The target is a bacterial TNase-like domain-containing protein.

Target sequence: MQTGVVEAVLDGETFRLNTGETVRLAEVDVPEVGSPAYAQAFEKLKQLVEGKAILYDQRTIDGYGQIVADVWVNSLYINNEMHRFISLL

Starting nanobody, numbered sequentially along the chain: EVQLQESGGGLVQAGGSLRLSCAASGSISSYLNMGWYRQAPGKQREVVAVIFSGGNTAYVDSVKGRFTISRDNAKNTVYLQMNSLKPEDTAVYYCNVRLGPFRGGGEWGKGTLVTVSS

This is the structural model for those sequences.
């Protein structure tokens, strides 16, 4: 388990820490760019994590050097929250 | 434009060490990360180690504790210290830099061959 502070959300599955890491939520598929659902997913992830301290557990690193991880804010499992939110769009 | 040149590959016996270098020429005023990737014969290229713009690092599990990525900003050079080498580390090792968040925002080196004999 590692900790970090989210500096900026980049899209509905990806954010950057104030220490420079890029983190991608494991098992979350963002909607198509340009769709209304894409913007909704982006705003939802900002609401959940932006500016907050997180716990994350690296599963792997992807081909773009992003940490693919399970992510929590306090006791809330962000991966599942985003998966659930996106499935209802 | 950024150009990357790897060096330091070679033949080494299992248990040995090698240090790879990746010299960047051109302007690198900012980047998301730099990293080492490898491709074994018949396999897809995989990430090995990443160093982020803030200096923190990440490794795939198979190399944790054995490999160390580091950066010398004054020389625009990234290193991979590879210790306790195993035959399964045999691959062409590539350096990469990510200049932006977009998929096309990166540059690759030409690669350097590492062969680990049993």
């Amino acid at each position: 388990m590692q900790t970090g502070v989210v500096e900026a959300v980049l899209d509905g599955e990806t954010f950057r820490l104030n220490t420079g890491e890029t983190v991608r939520l494991a098992e979350v598929d963002v909607p198509e760019v340009g769709s209304p659902a894409y913007a909704q997913a982006f705003e939802k992830l900002k609401q959940l994590v932006e500016g907050k301290a997180i716990l994350y557990d690296q599963r792997t690193i992807d081909g773009y050097g992003q940490i693919v991880a399970d992510v929590w804010v306090n006791s809330l499992y962000i991966n599942n929250e985003m998966h659930r939110f996106i499935s209802l769009l | 434009e950024v150009q990357l040149q790897e060096s330091g590959g070679g033949l080494v016996q299992a248990g040995g060490s090698l240090r790879l270098s990746c010299a960047a020429s051109g302007s690198i005023s900012s980047y998301l990360n730099m990293g080492w990737y490898r491709q074994a014969p018949g396999k897809q290229r995989e990430v090995v180690a990443v160093i982020f713009s803030g200096g923190n690092t990440a490794y795939v599990d198979s190399v944790k504790g054995r490999f160390t990525i580091s950066r010398d900003n004054a020389k625009n050079t990234v290193y991979l210290q590879m210790n306790s080498l195993k035959p399964e580390d045999t691959a062409v090792y590539y350096c990469n830099v990510r200049l932006g968040p977009f998929r096309g925002g990166g540059e690759w080196g030409k690669g350097t061959l590492v062969t680990v004999s049993s």

All structures and binding effects described here are computed predictions, not measurements.

## Variant 1: V50L

V50L, in CDR2, makes the modelled interaction much weaker. The valine only grazes target I61 and G65, whereas leucine packs against G65. Meanwhile, binder N33 loses its hydrogen bond to the backbone of target Y64, and binder A58 loses contact with target I67. The longer side chain probably disturbs a close fit.

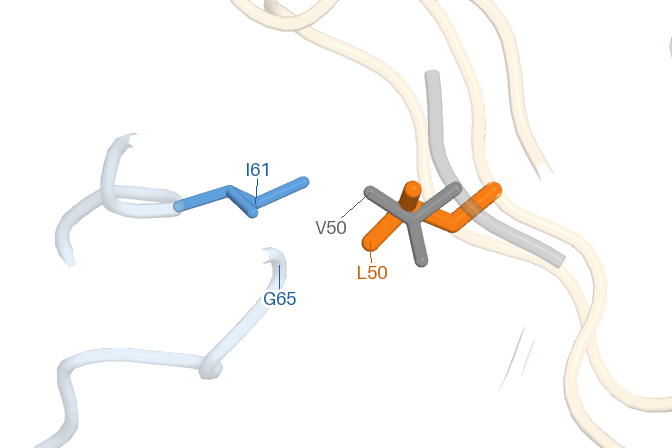
V50L near target I61 and G65, with the old side chain in gray, the new one in orange and target residues in blue. In every panel, a dashed line is a polar contact in that particular model; the discussion ignores those that don't recur across predictions.

## Variant 2: L32R

The CDR1 edit L32R is computed to be unfavorable. A marginal contact with target G20 gives way to packing against target R16, which brings two positive charges together. Their repulsion may outweigh the new contacts of binder P101 with target L10 and T22.

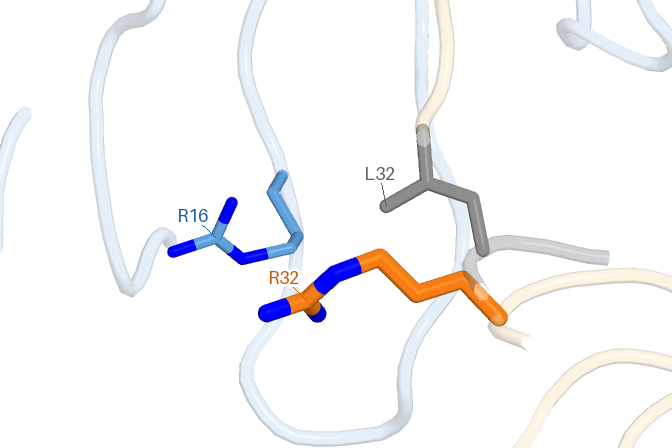
L32R beside target R16.

## Variant 3: R98W

With R98W in CDR3, the modelled interface deteriorates. Arginine lightly brushes target Y64, while tryptophan lies against target T22, Y64 and Q66. Binder L32 and N33 also gain contacts, but binder R103 loses its packing on Y64. The added contacts evidently do not make up for replacing the arginine.

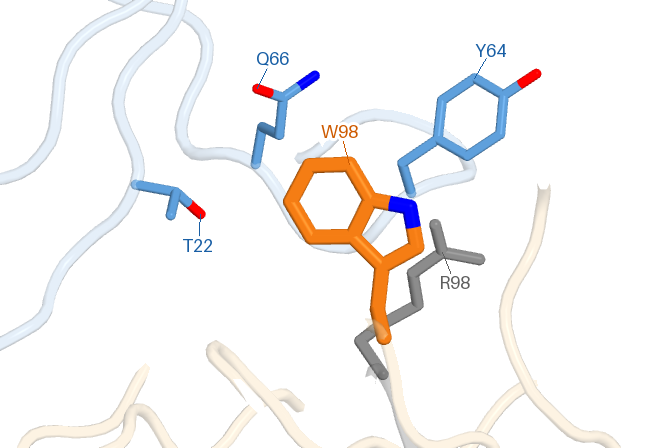
R98W with target T22, Y64 and Q66.

## Variant 4: N56D

N56D, in CDR2, is predicted to be severely damaging. The asparagine rests against target E21 and hydrogen-bonds to it, but with aspartate no reliable binding pose emerges. Repulsion between the two carboxylates is the likely cause.

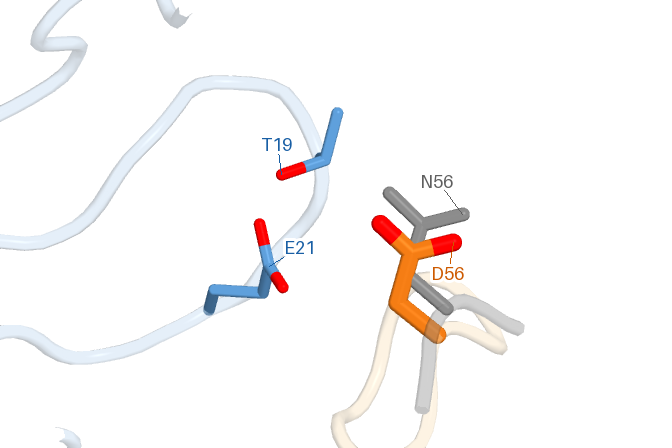
N56D near target T19 and E21.

## Variant 5: R98A

R98A weakens the modelled interaction. Both arginine and alanine make only glancing contact with target Y64, so the contacts do not explain the loss. As tryptophan also fares worse, arginine's charge or hydrogen-bonding ability may matter here.

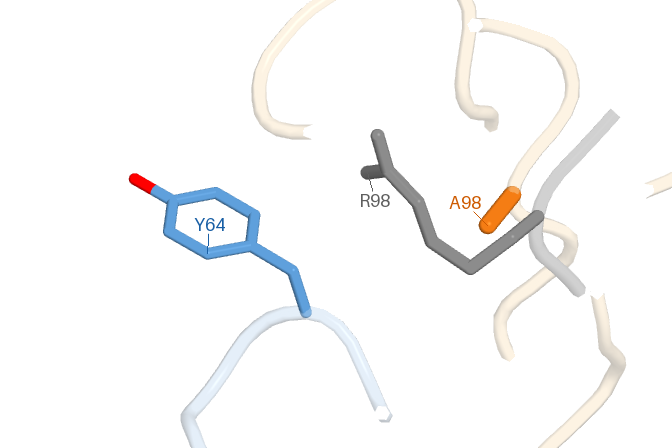
R98A beside target Y64.

## Variant 6: F52H

The CDR2 edit F52H is computed to be highly unfavorable. Phenylalanine covers target G20, E21 and I67, whereas the histidine variant has no dependable placement on the target. The smaller, more polar ring is probably a poor substitute on this partly nonpolar patch.

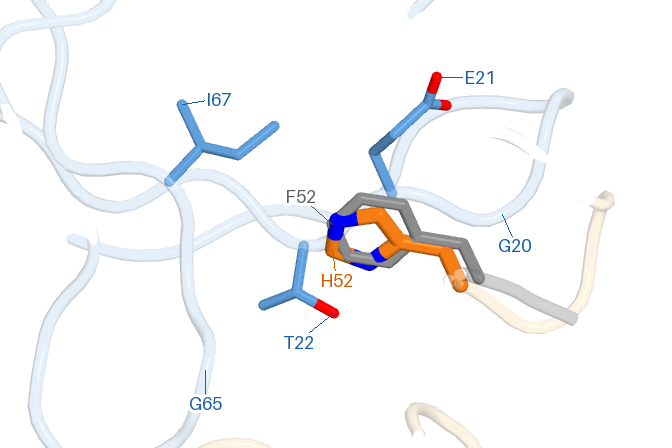
F52H with target G20, E21, T22, G65 and I67.

## Variant 7: S53N and Y59T

S53N and Y59T, both in CDR2, together improve the modelled interface. Position 53 goes from a faint contact with target G20 to no persistent contact. Position 59 keeps its hydrogen bond to target Q58, which uses the binder's backbone and so needs no particular side chain. Binder framework residue V60 now packs against target I61, a possible source of the gain, though neither edit can be credited alone. Both enter the parent sequence.

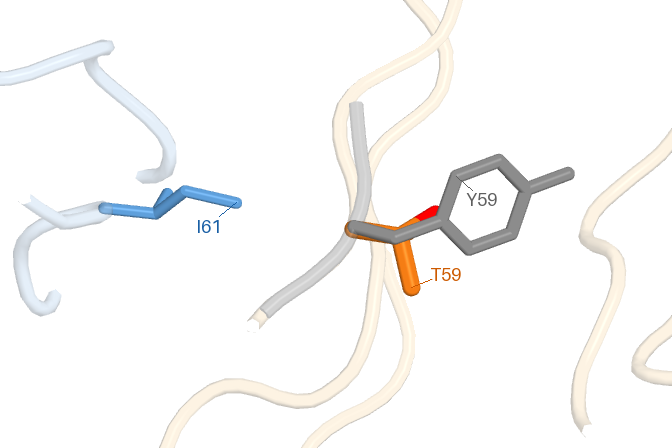
Y59T near target I61.

## Variant 8: G54N and R98Y

Pairing G54N in CDR2 with R98Y leaves the modelled interaction far weaker. In the parent sequence, G54 skims target T19 and G20, and R98 now rests on target Y64. The variant yields no trustworthy pose. Asparagine may crowd the CDR2 turn, or the loss of arginine may again be costly, but the two effects cannot be separated.

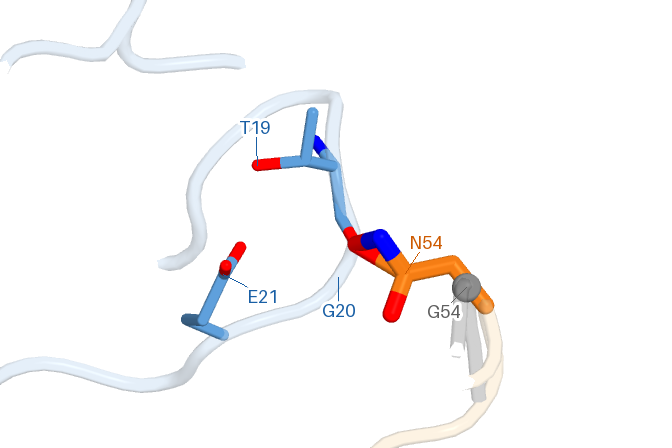
G54N near target T19, G20 and E21.

## Variant 9: N33L and R98K

N33L in CDR1, combined with R98K, is predicted to be very damaging. Leucine packs against target G65 but cannot form the asparagine's side-chain hydrogen bond to the backbone of target Y64. Lysine preserves both the charge and the Y64 packing of R98. The missing hydrogen bond is a plausible cause, although lysine may contribute.

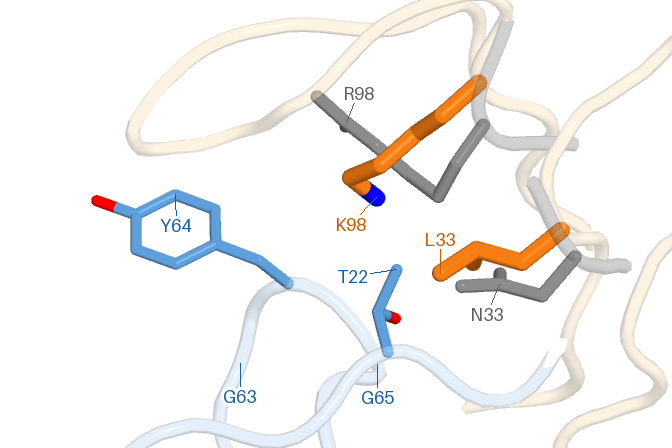
N33L and R98K with target T22, G63, Y64 and G65.

## Variant 10: V50N

With V50N, the modelled interface deteriorates sharply. Valine in the current parent sequence packs against target I61 and G65. Asparagine retains only G65 and hydrogen-bonds to its backbone, while binder P101 gains contact with target T22. As with V50L, binder N33 loses its bond to target Y64, suggesting that a compact nonpolar residue at position 50 helps preserve that geometry.

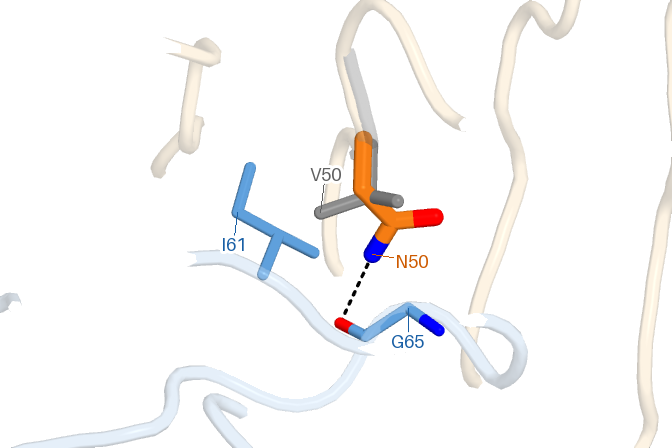
V50N beside target I61 and G65.

## Variant 11: N33R and R103W

N33R together with the CDR3 edit R103W is computed to be strongly unfavorable. R33 keeps the hydrogen bond to the target Y64 backbone, adds one to target T22 and touches target G65. Binder G54 also gains a backbone bond with target T19. However, W103 gives up arginine's contact with Y64, and binder Y37 and V50 lose their packing on target G63 and G65, respectively. Loosened packing along this target loop may outweigh the extra hydrogen bonds, and either edit could be responsible.

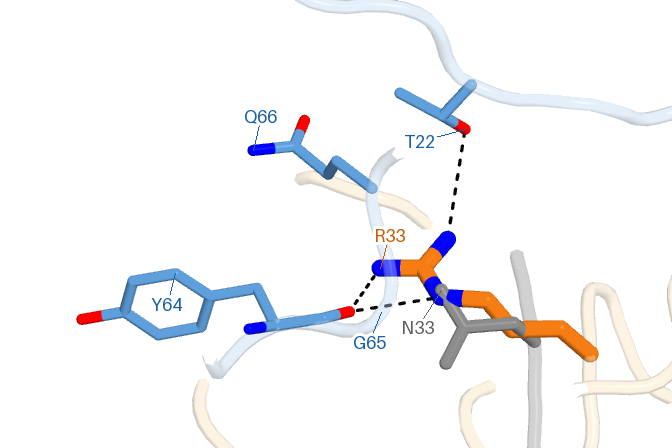
N33R with target T22, Y64, G65 and Q66.

## Variant 12: F52W

The modelled interaction gets weaker with F52W. Tryptophan covers the same target residues as phenylalanine, G20, E21 and I67, so the contacts offer no clear explanation. Taken with F52H, the result suggests that a single six-membered ring fits this site better.

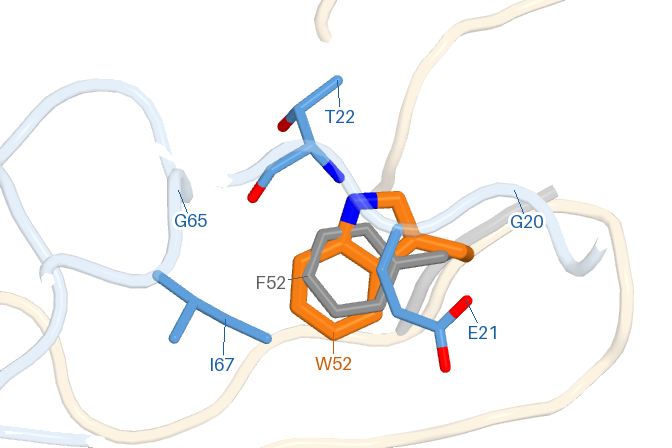
F52W with target G20, E21, T22, G65 and I67.

## Variant 13: A58G and F102L

A58G in CDR2 and F102L in CDR3 are jointly predicted to be highly damaging. Alanine's methyl group sits against target I61 and I67, while glycine hardly reaches I61, and binder V60 loses its I61 contact too. Position 102 moves from grazing target D11 to packing on target L10 and T14. The lost hydrophobic packing around I61 seems the likelier cause, though A58G is not tested alone.

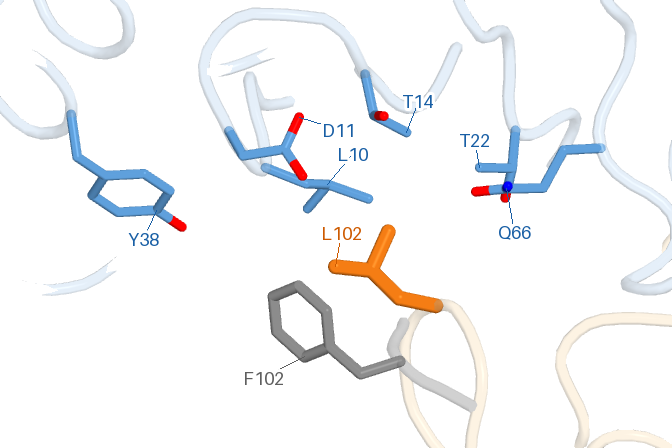
F102L with target L10, D11, T14, T22, Y38 and Q66.

## Variant 14: N56S and R103S

The combination of N56S and R103S is computed to be unfavorable. Serine at position 56 reproduces the asparagine's hydrogen bond and packing with target E21, whereas serine at 103 scarcely reaches target Y64, on which arginine rests. The visible loss is at position 103, but a cost from S56 cannot be excluded.

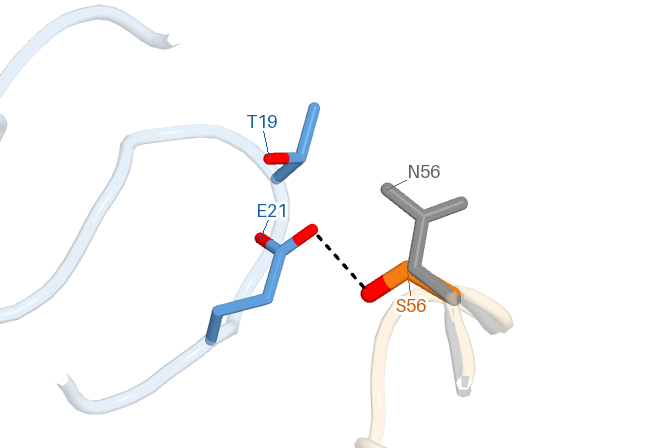
N56S near target T19 and E21.

## Variant 15: F52Y and N56G

F52Y with N56G strengthens the modelled interaction. Tyrosine keeps the ring contacts with target G20, E21 and I67 and adds a hydrogen bond to the backbone of target G65. Glycine trades the side-chain contacts with E21 for a backbone-to-backbone bond with target T19, perhaps because it lets CDR2 approach more closely.

CDR3 also gains contacts: R98 hydrogen-bonds to the backbone of target G63, and R103 forms a salt bridge with target D11 and a hydrogen bond to target T14. The benefit belongs to the pair of edits, and both are carried into the parent sequence.

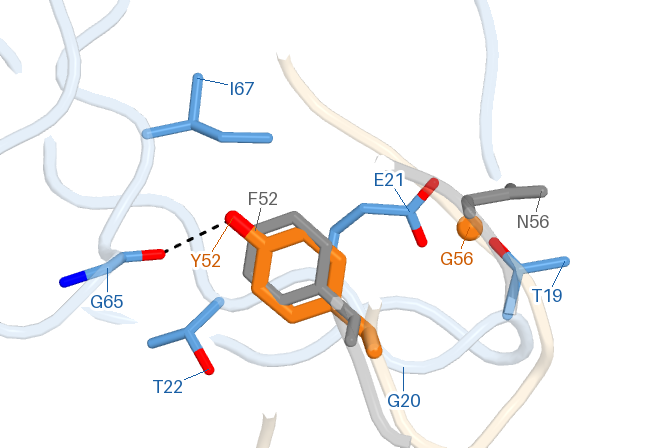
F52Y and N56G with target T19, G20, E21, T22, G65 and I67.

## Variant 16: G56S and F102L

When G56S is combined with F102L, the modelled interface deteriorates. Serine bonds to the target T19 backbone and to target E21, replacing glycine's backbone-to-backbone link. Leucine keeps the packing that F102 now has on target L10 and T14 and extends it to target T22 and Q66. These additional contacts leave the decline unexplained.

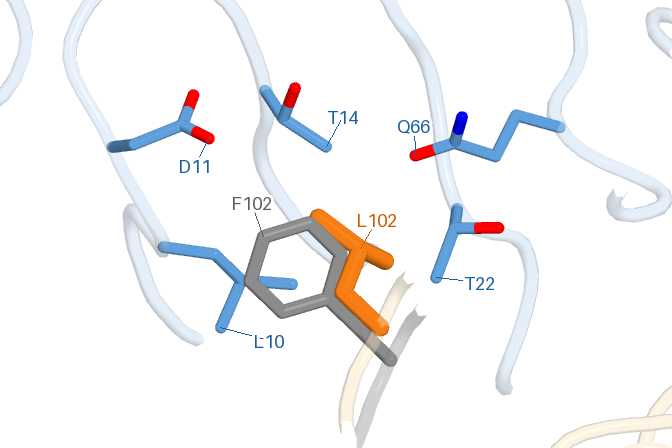
F102L with target L10, D11, T14, T22 and Q66.

## Variant 17: F102V and R103K

F102V and R103K together are predicted to be tolerated, with essentially no change. In the parent sequence, F102 lies on target L10 and T14. R103 forms salt bridges with target D11 and E13, hydrogen-bonds to target T14 and Q66 and packs on target Y64, though it sits near the positive target R24. Neither replacement holds a lasting contact. The contacts do not account for the neutral outcome, which suggests that this part of CDR3 is not indispensable. The parent sequence is retained.

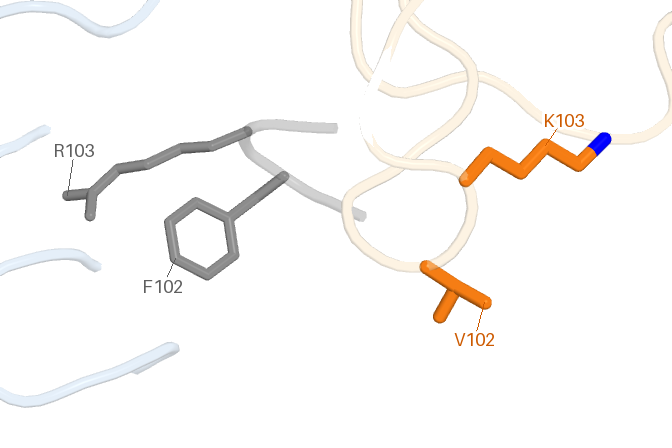
R103K and F102V, with the old binder overlaid on the new pose and no target residue close enough to be drawn.

## Variant 18: G56N and F102I

G56N with F102I leaves the modelled interaction about as strong as before. Asparagine exchanges the backbone bond with target T19 for a hydrogen bond and packing with target E21. Isoleucine keeps target L10 but contacts Q66 in place of T14, and binder R103 loses its bond to T14. The edits may each be neutral or may offset one another, and neither is kept.

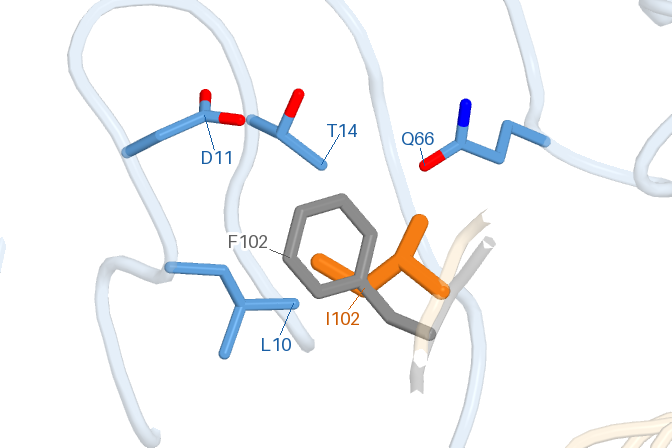
F102I with target L10, D11, T14 and Q66.

## Variant 19: F102L

On its own, F102L is predicted to be advantageous and joins the parent sequence. Leucine packs against target L10 and T14 as phenylalanine does, and binder R103 gains packing on target Q66. The smaller aliphatic side chain may let both residues settle better. Variant 16 differs from this one only by G56S, which identifies serine as the liability there.

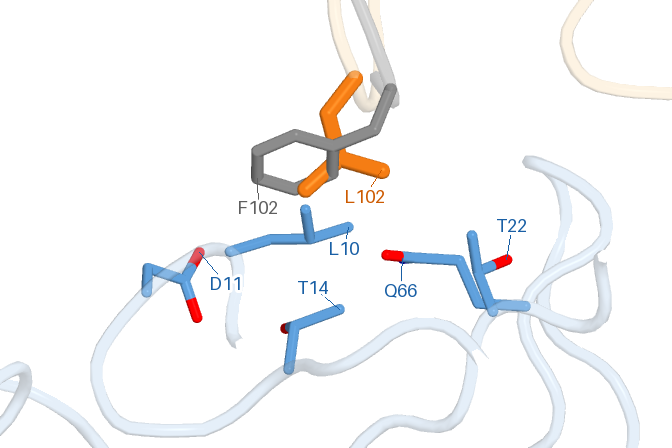
F102L with target L10, D11, T14, T22 and Q66.

## The resulting design

Variant 19 is the best design overall, carrying F52Y, S53N, N56G, Y59T and F102L. Its interface is modelled with confidence, and its predicted binding is much stronger than that of the starting nanobody.

Final sequence: EVQLQESGGGLVQAGGSLRLSCAASGSISSYLNMGWYRQAPGKQREVVAVIYNGGGTATVDSVKGRFTISRDNAKNTVYLQMNSLKPEDTAVYYCNVRLGPLRGGGEWGKGTLVTVSS

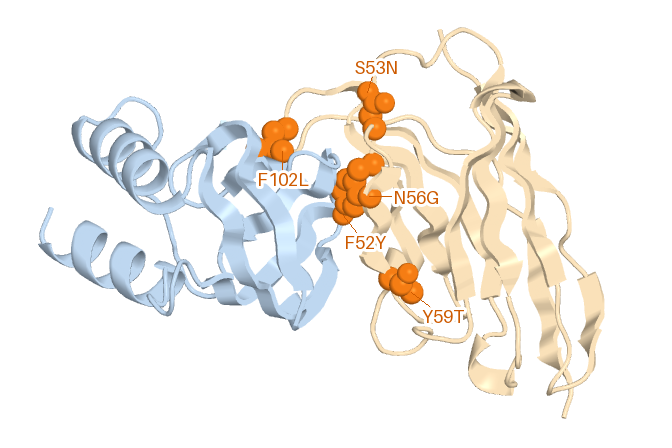
The final complex, with the target in pale blue, the binder in pale orange and side chains that differ from the start as orange spheres.

## What the predictions favor for this target

The predictions favor a close fit around target residues I61 to I67. Binder N33, Y37, Y52 and R98 supply side-chain hydrogen bonds to the backbone of target G63, Y64 and G65. Small nonpolar side chains provide the packing: binder V47, A58 and V60 on target I61, A58 also on I67, and V50 on G65. Binder T59 holds target Q58 through its backbone.

Near target T19 to E21, the preferred combination is tyrosine at binder position 52 and glycine at 56, with asparagine a possible alternative at 56. In CDR3, leucine at 102 suits target L10 and T14. Arginine at 103 complements target D11, although lysine is tolerated alongside V102.

The predictions disfavor like charges, as with binder R32 near target R16 or binder D56 near target E21. They also argue against leucine or asparagine at binder position 50, histidine or tryptophan at 52, serine at 56 and replacement of R98. Edits at N33, G54 and A58 fare poorly, but are tested only in pairs. Extra contacts alone are a poor guide, particularly when they displace existing ones along the target's G63 to G65 backbone.